# Substitutions in an antibody Fv directed at an acidic cupin surface

An aspartate in a short loop between two strands marks one side of a binding site otherwise rich in glutamates. The site belongs to a cupin type-2 domain-containing protein from Croceibacterium, the target of the antibody Fv examined here. All structures and binding effects described are computational estimates and would need to be confirmed by experiment.

Target sequence: MAVFNKDIIAQTTKNTHWQKEVYYDEQCQIVMMHIEPGMDIGEETHEADQTTFFVSGEGQAVIDGSKTKVSENHLIVIPKGANHNIINKGDEPLKLFTIYSPPAEPEGVSFKTKEEAEEAEDD

Starting Fv: VH: EVQLVESGGGLVQPGGSLRLSCAASGFTLSDYYIHWVRQAPGKGLEWVASINPRTGGTSYADSVKGRFTISADTSKNTAYLQMNSLRAEDTAVYYCARASHVKGYFGRLTLILDYWGQGTLVTVSS VL: DIQMTQSPSSLSASVGDRVTITCRASQSIRKYLAWYQQKPGKAPKLLIYSADKLYSGVPSRFSGSRSGTDFTLTISSLQPEDFATYYCQQNLNSPYTFGQGTKVEIK

Structure prediction before any mutation:
Amino acid sequence: MAVFNKDIIAQTTKNTHWQKEVYYDEQCQIVMMHIEPGMDIGEETHEADQTTFFVSGEGQAVIDGSKTKVSENHLIVIPKGANHNIINKGDEPLKLFTIYSPPAEPEGVSFKTKEEAEEAEDD
Amino acid sequence: EVQLVESGGGLVQPGGSLRLSCAASGFTLSDYYIHWVRQAPGKGLEWVASINPRTGGTSYADSVKGRFTISADTSKNTAYLQMNSLRAEDTAVYYCARASHVKGYFGRLTLILDYWGQGTLVTVSS
Amino acid sequence: DIQMTQSPSSLSASVGDRVTITCRASQSIRKYLAWYQQKPGKAPKLLIYSADKLYSGVPSRFSGSRSGTDFTLTISSLQPEDFATYYCQQNLNSPYTFGQGTKVEIK
Repeated sequence: MAVFNKDIIAQTTKNTHWQKEVYYDEQCQIVMMHIEPGMDIGEETHEADQTTFFVSGEGQAVIDGSKTKVSENHLIVIPKGANHNIINKGDEPLKLFTIYSPPAEPEGVSFKTKEEAEEAEDD
Repeated sequence: EVQLVESGGGLVQPGGSLRLSCAASGFTLSDYYIHWVRQAPGKGLEWVASINPRTGGTSYADSVKGRFTISADTSKNTAYLQMNSLRAEDTAVYYCARASHVKGYFGRLTLILDYWGQGTLVTVSS
Repeated sequence: DIQMTQSPSSLSASVGDRVTITCRASQSIRKYLAWYQQKPGKAPKLLIYSADKLYSGVPSRFSGSRSGTDFTLTISSLQPEDFATYYCQQNLNSPYTFGQGTKVEIK
């Protein structure tokens, strides 16, 4: 039985998609993100717990109004139902991957830009 | 039956303090965000503050930051708004409201203010 | 902060009229828009959420729509109980701002 086994740091470093799923099952979804300077994810609330690991860049996580700096090698856990945003505060891309428990994005999610993702959500 | 009952309004001098209470019944406070929304006499609605009672996370309008503190006591099923350094422009009816999440786009939750209290009047006057 | 501008500020209408109220956001709020009804001396009541979703128990004569940053609340056939003030609210980002309101009066 094949297991998911990837160099996730290398994959996330190379990723230029706004969102790109790398793993999906009924209990767990892993999505890479690339956030350009001056951008944020936007306020969101999920029914899933969200574990986010920051691969590179400088940012701010806002979780229910509590602001914290995030950068390379930081890991945050956002509990389900908590309102949150992730903001790029640096001059370089903010690169991260998120583990959702359970899945919180459509299976196979892949968007090159934030605008594409938002257009799909509005539909 | 879901109910929210505000109390603690009254007349206060500028620079004074007042604490509003929002007693919840028919639901568990920690399952929902609680918002305070105010309405000056003859004016529109203004969002003031919100709290997630489960996490204690808070958010405030710029007009009240540093002066108002929203809090919750889940053992009493009650939210509070501590108002300090009150000004004449804070005169309003203050509503508390339950913010429910409904499902939006896959896995996402959308905010709705589905139940409101009847309000409590705060008058700030010399 | 995202500003919400309603128009008109007030309107007069007769029972049976079709009434349209608009709300414009100062920047994109996608579908994160709710409509509330408020009668004098009463708390607001939710009518529409997510721009066009009817809240439970709200009569089907109420509907919402979106075109870009312009949002519309429509009452297809005004009833006596619909004379009230209507507010839009964006709920994409805090602070969760309201429009200034539209008063619907009997003609």

Residues are numbered sequentially along each chain, with HC and LC marking the antibody's heavy and light chains. Each variant was compared with the parent, the best design up to that point.

In the starting model, HC Y33, N52, T55 and T58 hydrogen-bonded to that aspartate, target D64. CDR-H3 ran along target residues 44–47 and 104–106, with HC R108 forming salt bridges to target E44, E105 and E121. CDR-L3 met target E43, while LC R30 and R66 reached the acidic C-terminal helix.

## HC G57R and HC Y105F

Combining HC G57R with HC Y105F was predicted to be strongly deleterious, and the parent was kept. G57, in CDR-H2, had grazed target D64, while Y105, in CDR-H3, had rested against target P106 and E121. The variant could not be placed reliably. Arginine may have crowded the loop despite its suitable charge, but the loss of the tyrosine hydroxyl could also have mattered.

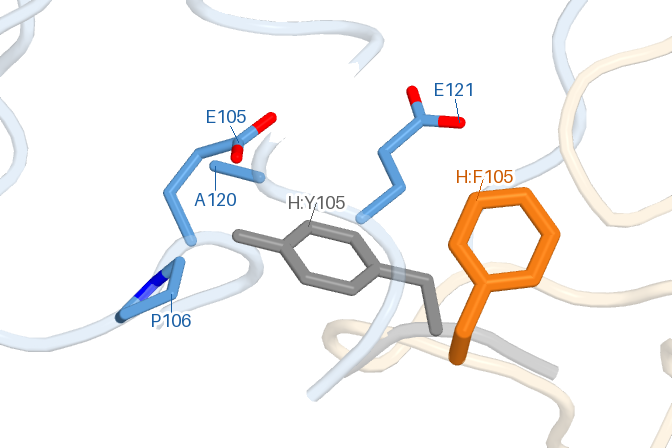
HC Y105F near target E105, P106, A120 and E121, with the old side chain gray, the new one orange and target residues blue. Throughout, dashed lines are the polar contacts of just the one model drawn; a bond that most other predictions lack is treated as absent in the text.

## HC G107F and LC R30Y

With HC G107F and LC R30Y, the modelled interaction became much weaker, and neither was retained. G107 had made a backbone hydrogen bond with target E47, and R30 had formed salt bridges with target E121 and D122. No dependable structure emerged, although a bulky ring could plausibly obstruct the close approach allowed by glycine.

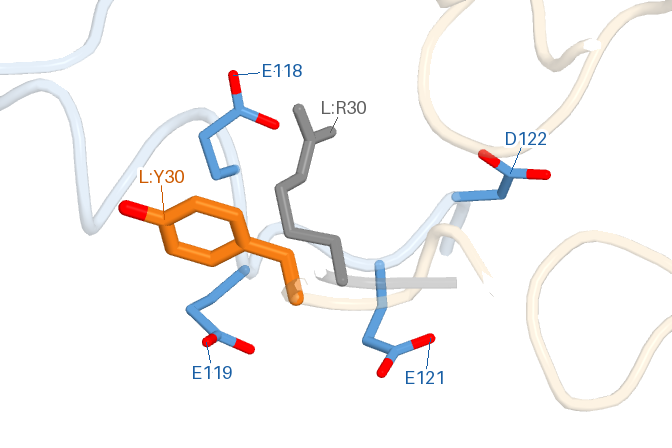
LC R30Y with target E118, E119, E121 and D122.

## HC G57S and HC F106Y

HC G57S and HC F106Y were expected to hurt binding badly and were discarded. F106 had lain against target A104, E105 and P106, where an added hydroxyl might be hard to accommodate. Even serine might restrict the backbone at position 57. The binding mode was too uncertain to distinguish these explanations.

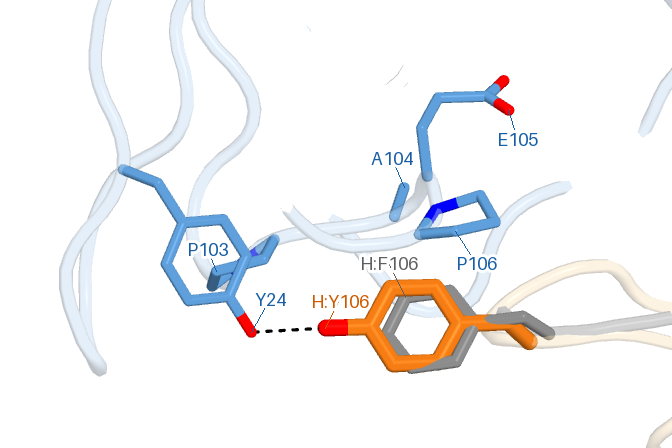
HC F106Y with target Y24, P103, A104, E105 and P106.

## HC Y105H and HC F106Y

The pair HC Y105H and HC F106Y was predicted to be deleterious, leaving the parent in place. Both made the aromatic CDR-H3 surface facing target P106 more polar, and the model settled on no convincing arrangement. The recurrence of F106Y suggested a preference for phenylalanine, though it was never tested alone.

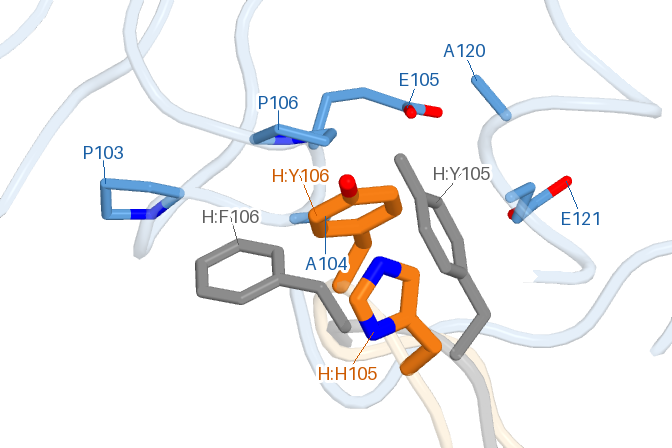
HC F106Y and Y105H with target P103, A104, E105, P106, A120 and E121.

## LC L92K and LC N93Q

The modelled interaction grew stronger with LC L92K and LC N93Q, and this variant became the parent. Contacts in CDR-L3 scarcely changed: lysine brushed target E43 as leucine had, and glutamine lay against it as asparagine had. Positive charge near an acidic surface may have helped, but the contacts alone did not explain the gain.

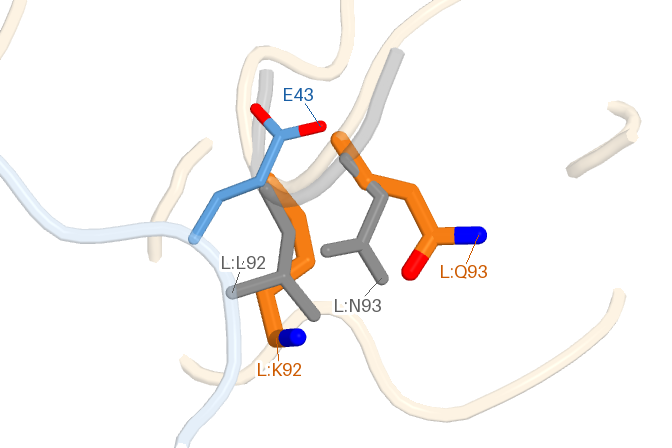
LC N93Q and L92K beside target E43.

## HC F106R and HC L109R

Introducing HC F106R and HC L109R was predicted to be highly deleterious, so both were dropped. L109 had packed against target T45, H46 and E47 and made a backbone hydrogen bond with T45. The variant had no trustworthy docked structure. Complementary charge apparently could not substitute for the packing of these hydrophobic side chains.

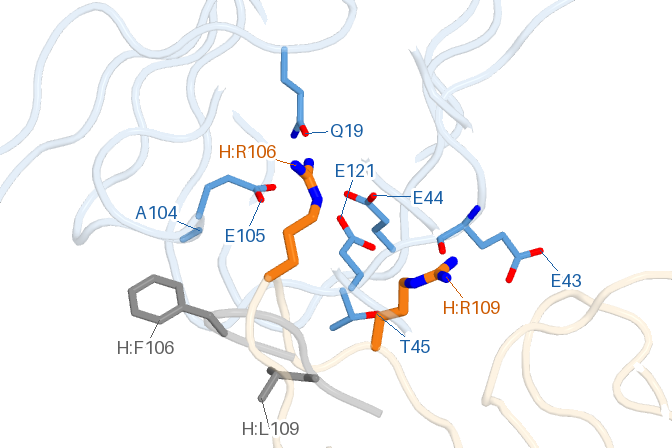
HC F106R and L109R, laid onto the earlier design's pose, with target Q19, E43, E44, T45, A104, E105 and E121.

## HC L113I and LC S94T

HC L113I together with LC S94T was expected to help, and both were carried forward. Position 113 made no persistent target contact before or after. In the parent, S94 bonded to target E43 only through its backbone, whereas T94 added a side-chain hydrogen bond, perhaps because branching held its hydroxyl in position.

Elsewhere, HC H101 and LC K92 gained hydrogen bonds to the backbones of target G81 and E43, respectively. LC R30 lost its salt bridge to target D122, and LC Y96 its bond to E43. The benefit could not be assigned to one substitution.

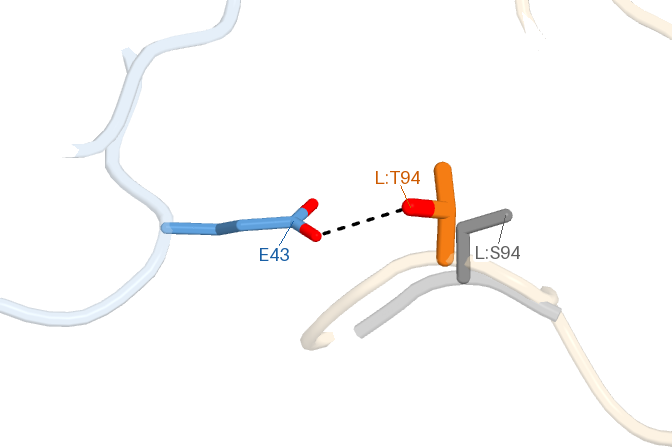
LC S94T beside target E43.

## HC R54W and HC L109H

A far weaker modelled interaction followed from HC R54W and HC L109H, which were not adopted. R54 had no lasting target contact, although replacing it removed a positive charge. Histidine may have fitted poorly where leucine lay along target residues 45–47, but no reliable complex was available to confirm this.

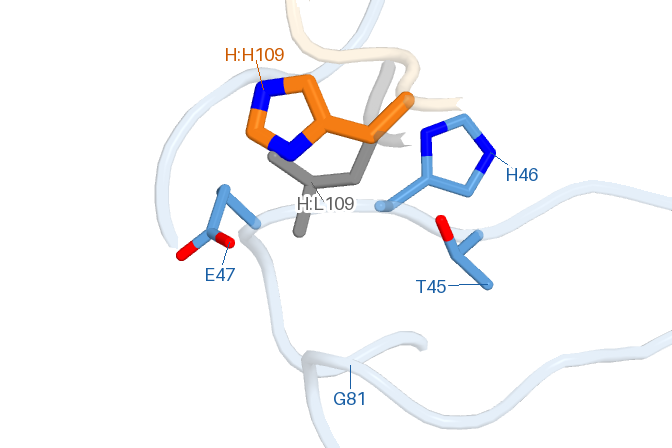
HC L109H with target T45, H46, E47 and G81.

## HC L109V and LC R30N

HC L109V with LC R30N was predicted to be neutral, and the parent stayed. Valine kept the backbone bond to target T45 and the packing on T45 and E47, but no longer reached H46. Asparagine exchanged salt bridges with target E118 and E121 for a hydrogen bond to the E121 backbone, and HC R108 lost a bond to the backbone of target A104. A smaller aliphatic residue at HC 109 and an uncharged one at LC 30 thus appeared tolerable, at least together.

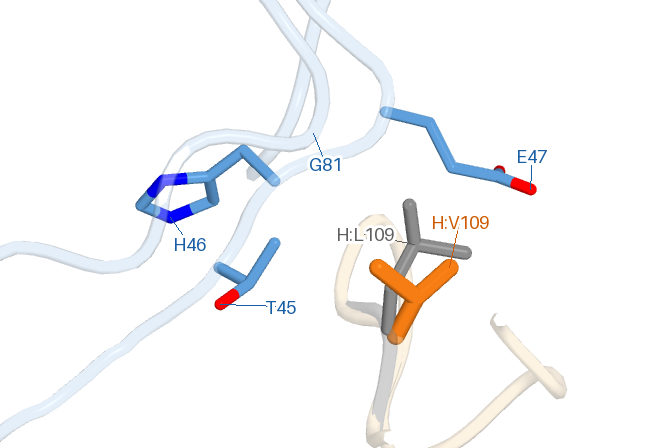
HC L109V with target T45, H46, E47 and G81.

## HC Y105E and LC T94Y

Binding was expected to suffer greatly from HC Y105E and LC T94Y, and the variant was set aside. Glutamate lost contact with target P106 but stayed against E121, probably incurring charge repulsion. Y94 retained only the backbone bond to target E43. HC R54 gained a bond to the backbone of target K80, but the HC R108 and LC K92 bonds to the target backbone disappeared, as did the salt bridge from LC R30 to target E118.

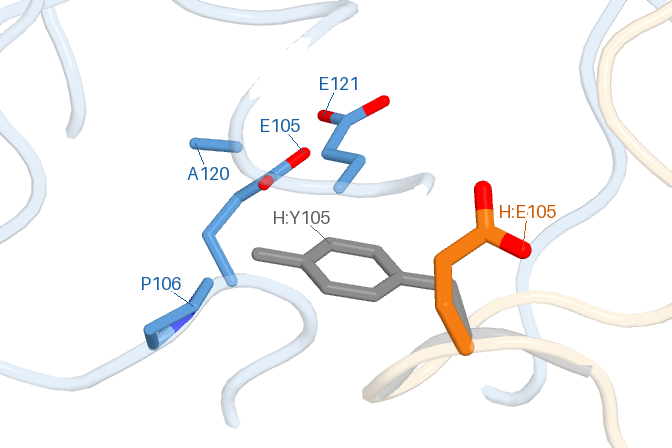
HC Y105E with target E105, P106, A120 and E121.

## HC G57P and LC T94L

The substitutions HC G57P and LC T94L made the modelled interaction much weaker and were rejected. Proline packed against target D64, but HC N52 lost its packing on that residue, and HC T55 and T58 lost their hydrogen bonds to it. This suggested that the rigid ring had distorted CDR-H2. Leucine, lacking a hydroxyl, kept only the backbone bond to target E43, although LC R30 regained its salt bridge with target D122.

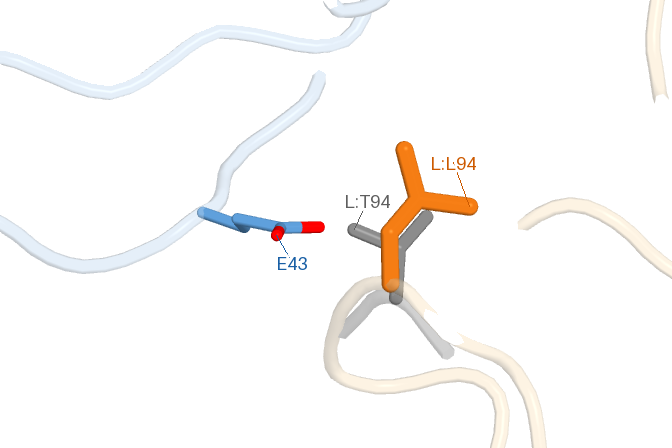
LC T94L beside target E43.

## HC G104I

On its own, HC G104I was predicted to be beneficial, and it entered the parent. Neither glycine nor isoleucine steadily touched the target. HC Y105 even lost its packing on target P106, and HC R108 its bond to the A104 backbone. The contacts therefore did not account for the improvement, which may have come from a less flexible CDR-H3.

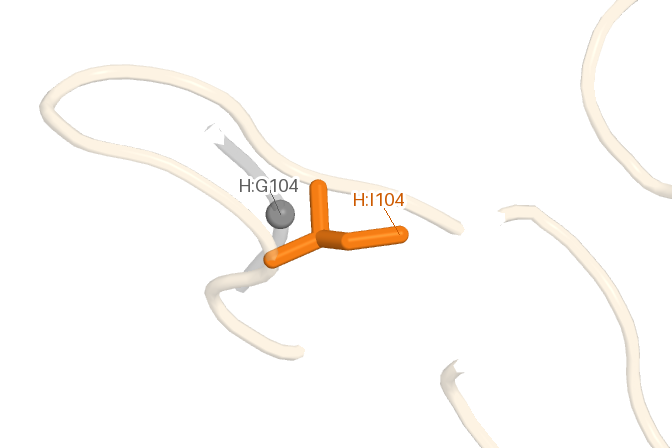
HC G104I, with no target residue close enough to be drawn.

## HC Y33D and HC Y105N

HC Y33D and HC Y105N were expected to hurt severely, and the parent was unchanged. Y33, in CDR-H1, had packed against target D64 and hydrogen-bonded to it and to the backbones of G81 and N83. Aspartate, shorter and of the same charge as D64, kept none of these contacts, which was the likelier cause. N105 replaced a glancing contact with target E121 by a hydrogen bond to its backbone, while HC R108 lost packing on target E44.

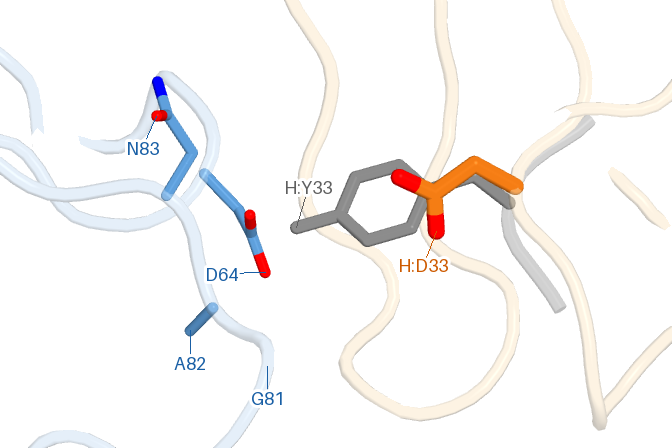
HC Y33D with target D64, G81, A82 and N83.

## HC T58A and HC H101L

With HC T58A and HC H101L, the modelled interaction strengthened, and both were kept. Alanine preserved the backbone hydrogen bond to target D64, which evidently did not require threonine. Leucine gave up histidine's bond to target G81 but still packed against it. Nonpolar contact may have sufficed there, though no new interaction explained the gain.

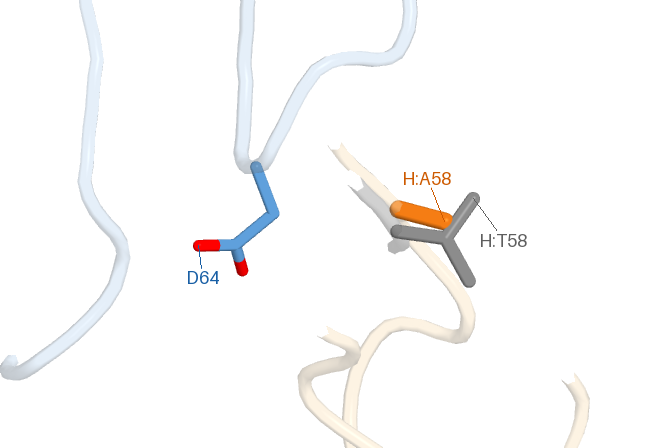
HC T58A beside target D64.

## The final design and the preferences of the site

The best design combined HC T58A, H101L, G104I and L113I with LC L92K, N93Q and S94T. It was predicted to bind far better than the starting Fv, with a confidently modelled interface.

Final Fv: VH: EVQLVESGGGLVQPGGSLRLSCAASGFTLSDYYIHWVRQAPGKGLEWVASINPRTGGASYADSVKGRFTISADTSKNTAYLQMNSLRAEDTAVYYCARASLVKIYFGRLTLIIDYWGQGTLVTVSS VL: DIQMTQSPSSLSASVGDRVTITCRASQSIRKYLAWYQQKPGKAPKLLIYSADKLYSGVPSRFSGSRSGTDFTLTISSLQPEDFATYYCQQNKQTPYTFGQGTKVEIK

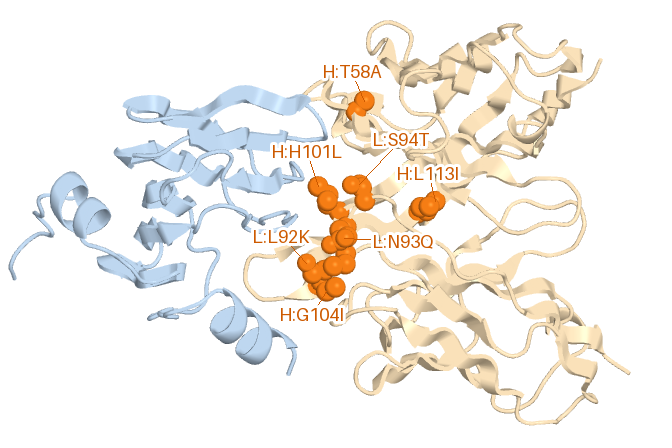
The final complex, with the target pale blue, the binder pale orange and side chains differing from the start as orange spheres.

The predictions favored surrounding target D64 with hydrogen-bonding partners: tyrosine at HC 33, small polar residues at HC 52 and 55, and the backbone of HC 58, with glycine left at HC 57. In CDR-H3, they favored phenylalanine at HC 106 against target residues 103–106, glycine at HC 107 beside target E47, and an aliphatic residue at HC 109 along target T45. Leucine at HC 101 and isoleucine at HC 104 also suited the models.

HC R108 and LC R30 and R66 supplied positive charge to the acidic patch, although R30 appeared replaceable by asparagine. Target E43 was best met by a small hydroxyl-bearing residue at LC 94, alongside lysine and glutamine at LC 92 and 93.

The predictions argued against acidic residues facing target D64 or E121, bulky replacements for the glycines at HC 57 and 107, and polar or charged replacements at HC 106 and 109. Because nearly all substitutions were made in pairs, these preferences remain inferences about individual positions.